Target, a 3-phenylpropionate/cinnamic acid dioxygenase ferredoxin subunit from Planctomycetota: MEGYELVAKESEFEQDGRKEVIVDDVPVLLIKQDGKYYAIEDVCSHDGQPLTDGPIENCQITCPRHGAKFDLATGAALCMPATEGIPTYDIKIEAGEIWLCEN

Starting binder, a nanobody: QVQLQESGGGLVQAGGSLRLSCKASGITFSSYLTTWYRQAPGKERELVALITSSGRTRTVDSVKGRFTISRDNVQNTVYLEMNNLKPEDTAVYYCNAWLVLINLQYWGQGTQVTVSS

Modelled complex:
Amino acid sequence: MEGYELVAKESEFEQDGRKEVIVDDVPVLLIKQDGKYYAIEDVCSHDGQPLTDGPIENCQITCPRHGAKFDLATGAALCMPATEGIPTYDIKIEAGEIWLCEN
Amino acid sequence: QVQLQESGGGLVQAGGSLRLSCKASGITFSSYLTTWYRQAPGKERELVALITSSGRTRTVDSVKGRFTISRDNVQNTVYLEMNNLKPEDTAVYYCNAWLVLINLQYWGQGTQVTVSS
């Protein structure tokens, strides 16, 4: 699959959850929430550090350090201190495999 | 011993340009996610720009079009070219190299950039 990298299997997500994965040596957070997959660049637009342990509520992840919130589907910044969104990744699922490509 | 050494900072008038350099020893930048950060007085450290091992770049919107990150694999050096500098760009600029697989980060000592009006 051109431009896509294999990062996980669907069998790893029998329940909702998150997995740290790597695309192009960049940290990416792969999330299953309410049966849907999301993938965001795990680099906060405010301080450049990971969002990995941030709470997920209402399709939003909150930076654990300063409370910046980002929409999982679009990467959009939803509150201060973040004013800029974060990249999201395109997701393809084929034969039980999860593949990511940068948008 | 891994060391990252920033250079190229200094005092410049608004509208001016500087090029920061980050030279590495003990690692090869082409295998790392390399990031420029800055920290202004009384503020927290913030992301400025990053370059991936493959050479893809990301620059925050506040400096987009003015700052450019690049890498020279022969010199093992990452650059931040800063154009049309503004007083709000005044900060200590830090180079960071991150080996994401093992969550290992290295930091430089920082270089001061001061933009006078």

Residues are numbered sequentially along each chain, not by an antibody scheme. The target site combines nonpolar strand residues (Ile22, Val26, Pro27), acidic groups (Asp24, Asp25, Glu41, Glu84) and a loop from Asp42 to Pro50. The binder meets the nonpolar patch mainly with CDR3, the acids mainly with CDR2, and the loop largely with its framework.

All structures, and all verdicts on binding, come from computation rather than experiment. Each candidate is built from and compared with the reference, the best design so far.

Can you tell how predicted binding shifts, if at all, with Ser30Val and Ser31His?

Result: It shifts upward, and this becomes the reference. The contacts of these CDR1 residues do not explain why: position 30 stays free of the target, and 31 still only grazes target Asp25. Elsewhere, binder Leu33 gains contact with target Pro27 and binder Leu47 with target Ser45 and Asp47, while binder Thr52 loses its hydrogen bond to target Asp24.

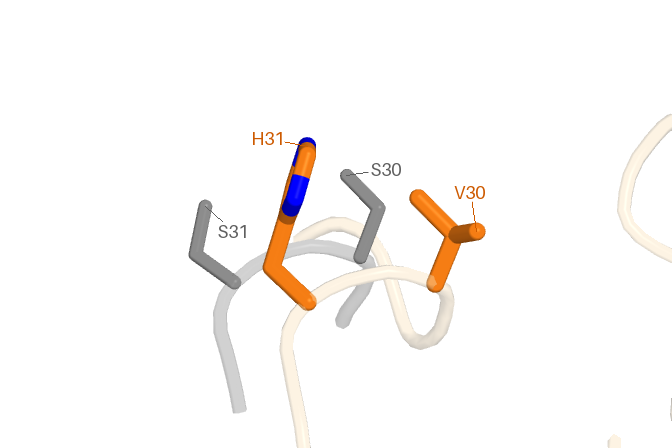
Ser30Val and Ser31His, with old side chains gray and new ones orange; target residues, blue in close-ups, are too distant to appear here. Dashes in these pictures mark polar contacts in a single prediction; the text goes by what most predictions agree on, which may be fewer bonds.

Is the candidate with Leu50Ile and Ser53Ala expected to bind worse?

Result: Yes, worse. In CDR2, Ser53 hydrogen-bonds to target Asp25 and the backbone of Asp24. Alanine, lacking a hydroxyl, loses both bonds, a plausible cause. Position 50 merely trades a glancing contact with target Val43 for one with Glu41.

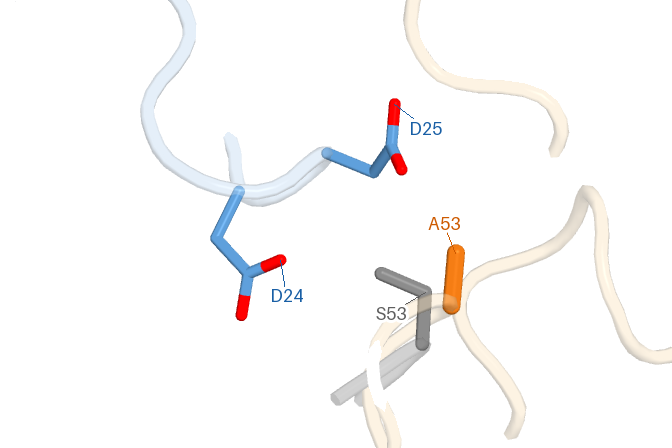
Ser53Ala beside target Asp24 and Asp25.

Are Ser53Ala and Val100Ile likely to reinforce the interaction?

Result: No, they likely undermine it severely, and no reliable complex emerges. Besides removing the serine hydroxyl, this enlarges CDR3's Val100, which rests against target Ile22, Asp25 and Pro27. The previous candidate still docked with Ala53, so crowding at 100 is a reasonable suspicion.

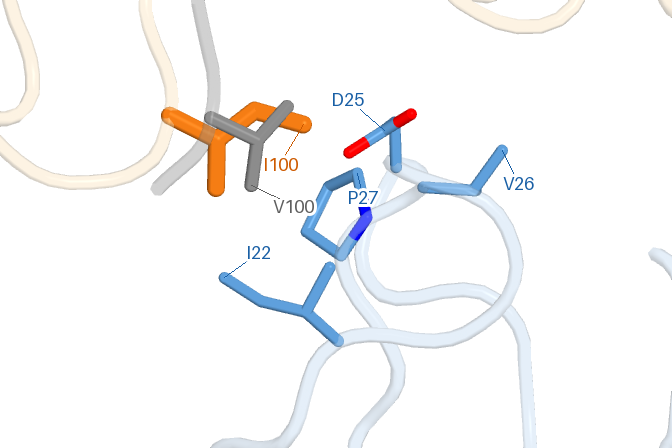
Val100Ile with target Ile22, Asp25, Val26 and Pro27.

How does predicted binding move with His31Gln and Arg58Val?

Result: Sharply downward, with no dependable placement of the binder. CDR2's Arg58 forms a salt bridge with target Glu41, hydrogen-bonds to the Val43 backbone and lies against Pro87. Valine has neither the charge nor the reach, which probably matters more than altering the peripheral His31.

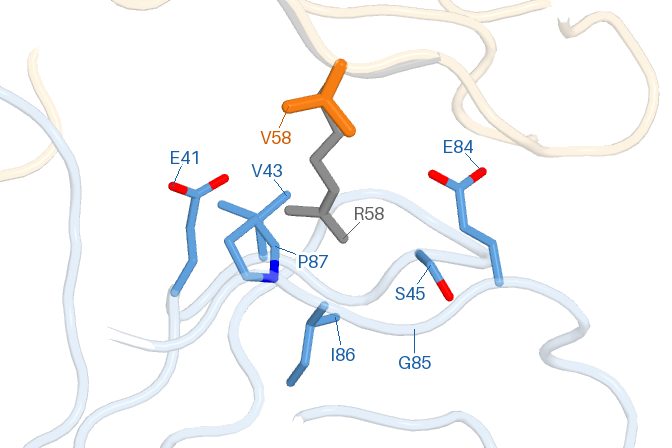
Arg58Val laid onto the reference pose, near target Glu41, Val43 and Pro87.

Should we expect weaker binding from Thr59Tyr and Val100Gln?

Result: Yes, much weaker, and the binding mode becomes uncertain. Glutamine brings a longer, polar side chain to the target's Ile22 and Pro27 patch, while tyrosine adds bulk where CDR2's Thr59 only brushes target Glu84. Either could be responsible.

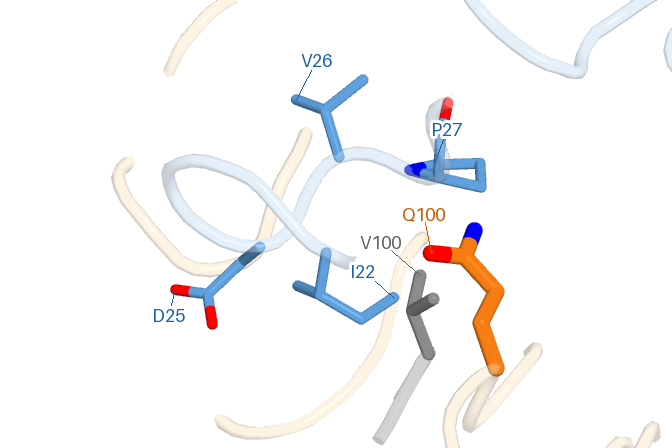
Val100Gln near target Ile22, Asp25 and Pro27.

Is the interaction likely to be strengthened by Leu33Met and Trp98Leu?

Result: No, it is likely much weakened, with no trustworthy model of the complex. Binder Leu33 and Trp98 both lean on target Pro27. Proline rings pair well with aromatic faces, so losing the tryptophan may be especially costly, though flexible methionine could contribute.

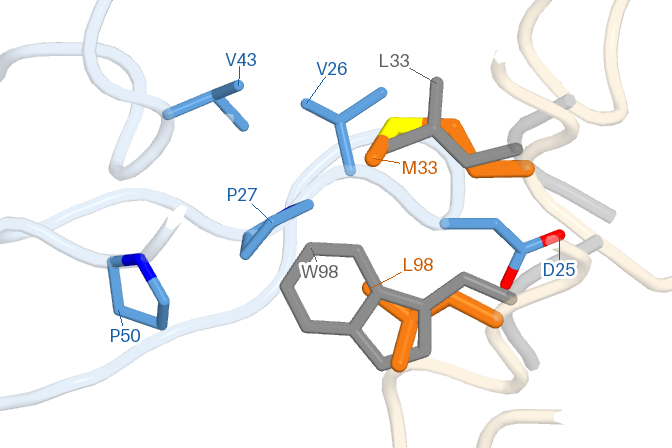
Leu33Met and Trp98Leu around target Pro27, Val43 and Pro50.

Which way does predicted binding go with Thr52Ile and Leu101Lys?

Result: Upward, and both changes enter the reference. CDR3's Lys101 keeps leucine's contact with target Ile22 and adds a salt bridge to Asp25, as suits a hydrocarbon stem with a charged tip. Ile52 offers target Val26 a more nonpolar partner than threonine. Both may help.

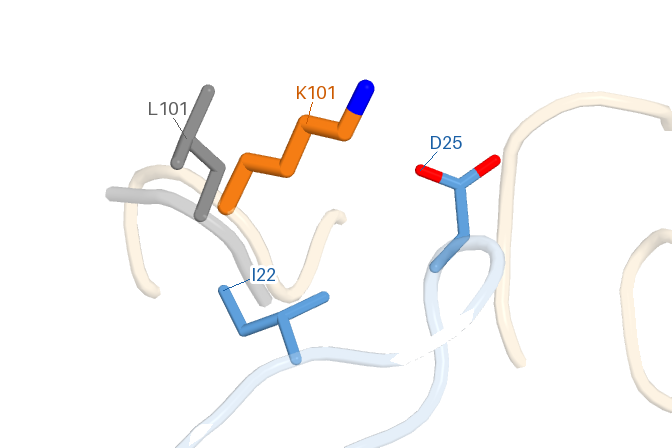
Leu101Lys beside target Ile22 and Asp25.

Will His31Lys and Arg56Lys make modelled binding worse?

Result: Yes, far worse, leaving no convincing arrangement. CDR2's Arg56 makes salt bridges with target Glu41 and Glu102 and a hydrogen bond to Tyr89. Lysine keeps the charge but may be unable to span these partners as arginine's broad tip does. The change at 31 clouds that reading.

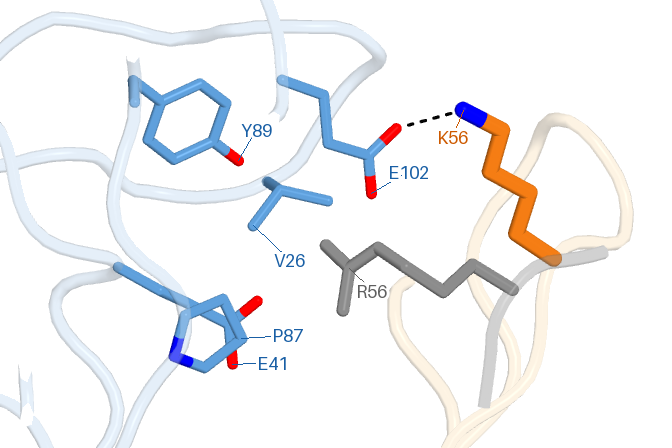
Arg56Lys with target Glu41, Tyr89 and Glu102.

Are Arg56Thr and Val100Lys likely to tighten the interaction?

Result: No, they likely loosen it greatly, and the binder finds no settled position. Threonine cannot replace arginine's salt bridges, and lysine puts a long, charged chain where valine fits against target Ile22 and Pro27.

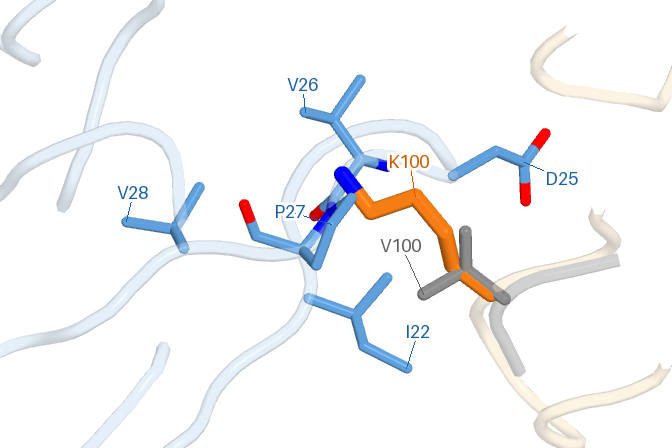
Val100Lys laid onto the reference pose, by target Ile22, Asp25 and Pro27.

What happens to predicted binding with His31Arg and Ile52Leu?

Result: It falls steeply, without a reliable docking. Arginine might seem suited to nearby target Asp25, and leucine is as nonpolar as the isoleucine touching target Val26. Shape may be the problem, but the contacts do not settle it.

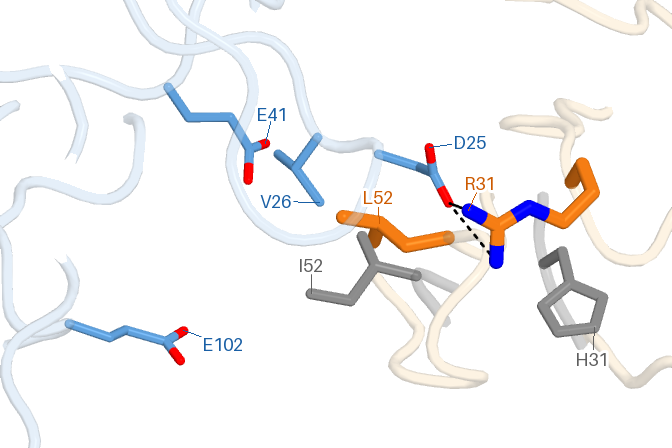
His31Arg and Ile52Leu with target Asp25, Val26, Glu41 and Glu102.

Is the candidate with Arg56Leu and Arg58Met expected to bind less well?

Result: Yes, far less well, with no credible complex. Both arginines pair with target Glu41 in the reference. Their replacements retain hydrocarbon bulk but presumably leave this acidic surface without countercharge.

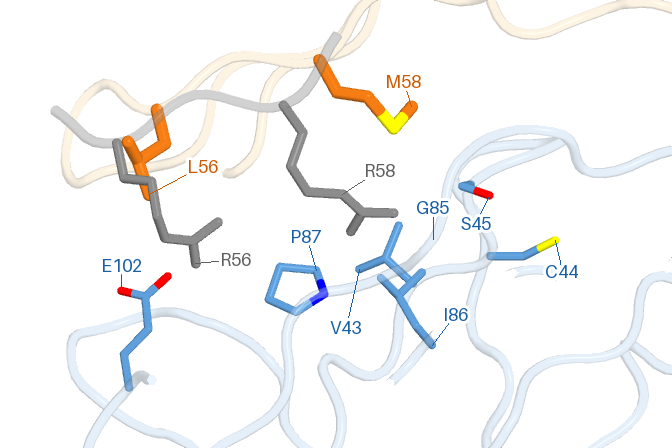
Arg56Leu and Arg58Met near target Val43, Pro87 and Glu102.

Is the interaction likely to benefit from Ser53Gln and Val100Ile?

Result: No, it likely suffers badly, and the model cannot place the binder with confidence. Glutamine may be too long to reproduce serine's hydrogen bond to the target's Asp24 backbone. Ile100 again accompanies a large drop, though again not alone.

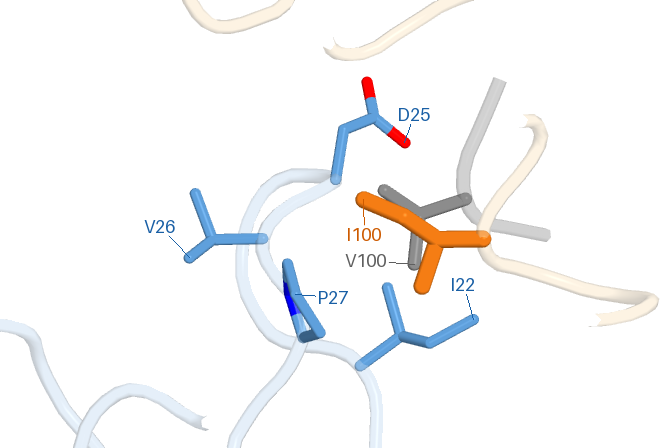
Val100Ile beside target Ile22, Asp25 and Pro27.

How is binding predicted to shift with Ile52Leu and Thr59Ile?

Result: Far downward. Leu52 still touches target Val26 and Ile59 still skims target Glu84, so local contacts explain little. The framework contacts rearrange: binder Glu44 no longer rests against target His66, and binder Leu47 loses its backbone hydrogen bond with target His46.

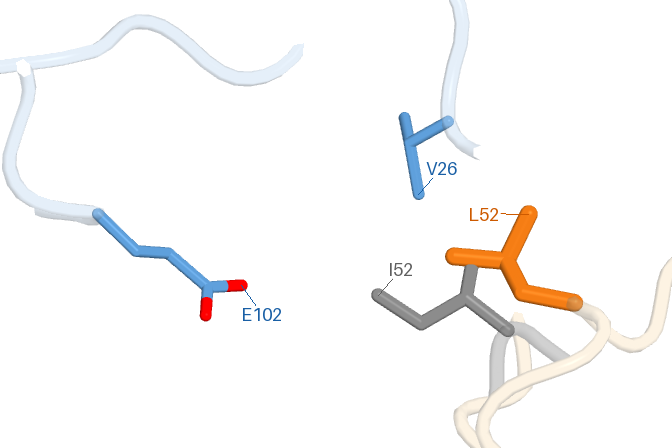
Ile52Leu with target Val26 and Glu102.

Are Leu33Phe and Lys101Thr expected to worsen binding?

Result: Yes, greatly. Phe33 reaches beyond target Pro27 to Val26 and Val43, but more contact need not mean a better fit. Thr101 keeps target Ile22 and gives up the Asp25 salt bridge. The same Glu44 and Leu47 contacts of the binder disappear, perhaps because the ring displaces it.

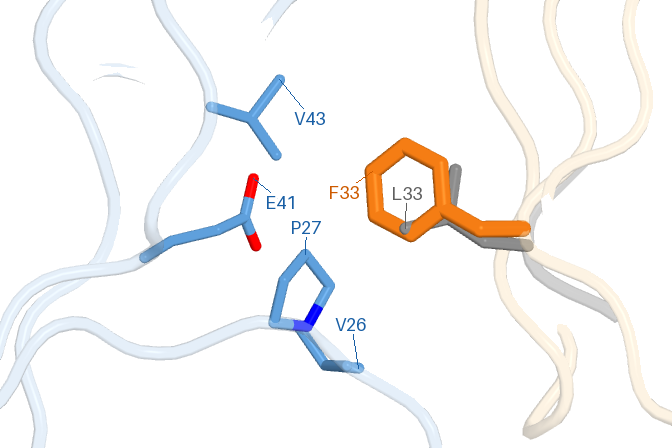
Leu33Phe among target Val26, Pro27, Glu41 and Val43.

Are Leu33Tyr and Lys101Thr likely to reinforce the interaction?

Result: No, they likely undermine it. The salt bridge to target Asp25 is again lost, and Thr101 hardly reaches Ile22. The drop is smaller than with phenylalanine, and the two candidates differ only by Tyr33's hydroxyl. Its hydrogen bond to target Glu41 probably offsets part of the cost.

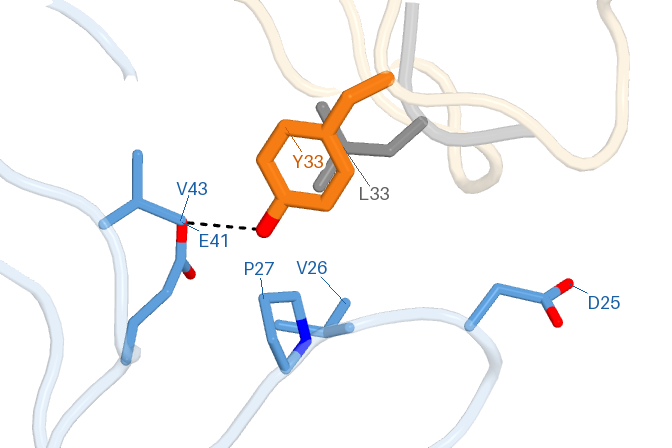
Leu33Tyr among target Val26, Pro27, Glu41 and Val43.

Where do Ser53Lys and Arg56Trp take predicted binding?

Result: Far downward, with no dependable binding mode. Tryptophan cannot form arginine's salt bridges with target Glu41 and Glu102. Lysine complements target Asp24 and Asp25 in charge, but may not fit serine's small space.

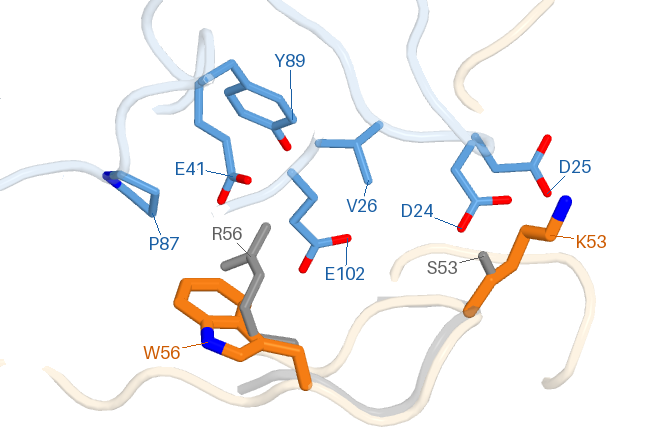
Ser53Lys and Arg56Trp laid onto the reference pose, near target Asp24, Asp25, Glu41 and Glu102.

Is the candidate with Thr34Val and Val100Ala expected to bind worse?

Result: No, better, and it becomes the reference. Ala100 keeps target Ile22 and Pro27 but releases Asp25, which binder His31 now hydrogen-bonds. The smaller side chain may make room, although CDR1's Val34, without steady target contact, could act indirectly. Binder Leu47's backbone bond to target His46 is lost here too, so it appears dispensable.

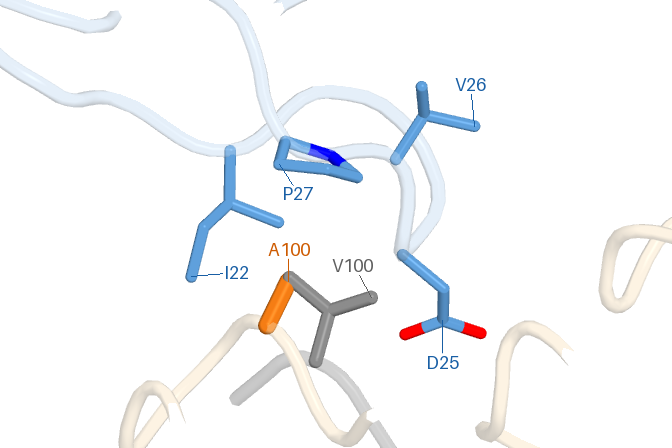
Val100Ala with target Ile22, Asp25 and Pro27.

Is the interaction likely to be reinforced by Leu33Ile and Val34Met?

Result: Yes, likely reinforced, and both changes are kept. Leu33 now only grazes target Pro27 and Val43, whereas Ile33 sits firmly against Pro27, suggesting a better-fitting branch. Met34 makes no lasting target contact, so any contribution is presumably indirect.

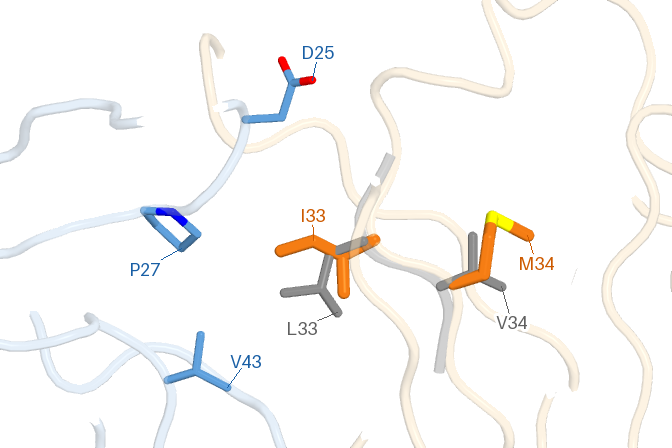
Leu33Ile and Val34Met near target Asp25, Pro27 and Val43.

This candidate is the best overall, with a confidently modelled interface and far better predicted binding than the start. It carries Ser30Val, Ser31His, Leu33Ile, Thr34Met, Thr52Ile, Val100Ala and Leu101Lys.

Final binder: QVQLQESGGGLVQAGGSLRLSCKASGITFVHYIMTWYRQAPGKERELVALIISSGRTRTVDSVKGRFTISRDNVQNTVYLEMNNLKPEDTAVYYCNAWLAKINLQYWGQGTQVTVSS

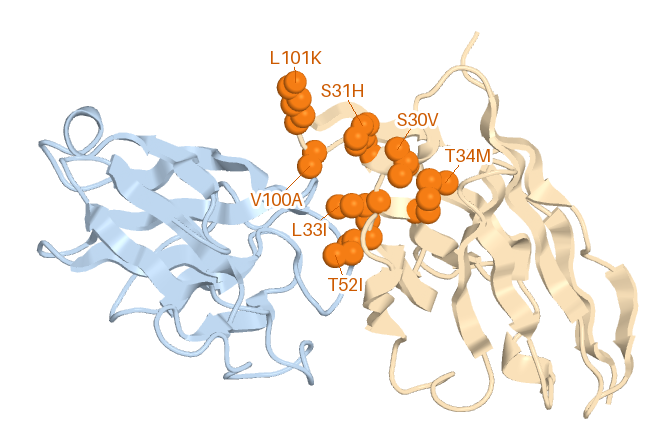
The final complex, with the target pale blue, the binder pale orange and side chains that differ from the start as orange spheres.

The predictions favor a closely fitted nonpolar center: binder Ile33, Trp98 and a small Ala100 around target Pro27, with Ile52 against target Val26. Beside it they favor hydrogen-bond donors, binder His31 and Ser53, for target Asp25. Lys101 also arrives with a gain, though its salt bridge does not persist in the final model.

They favor keeping both CDR2 arginines, with Arg56 finally paired to target Glu41 and Arg58 to target Glu84. Framework Tyr37, Glu44 and Leu47 hold the target's His46 to Gln49 stretch and His66, but their replacement is untested.

Because changes come in pairs, the warnings are tentative. The predictions disfavor replacing either arginine, Ser53 or Trp98, anything larger than valine at 100, leucine at 52, and aromatic rings at 33.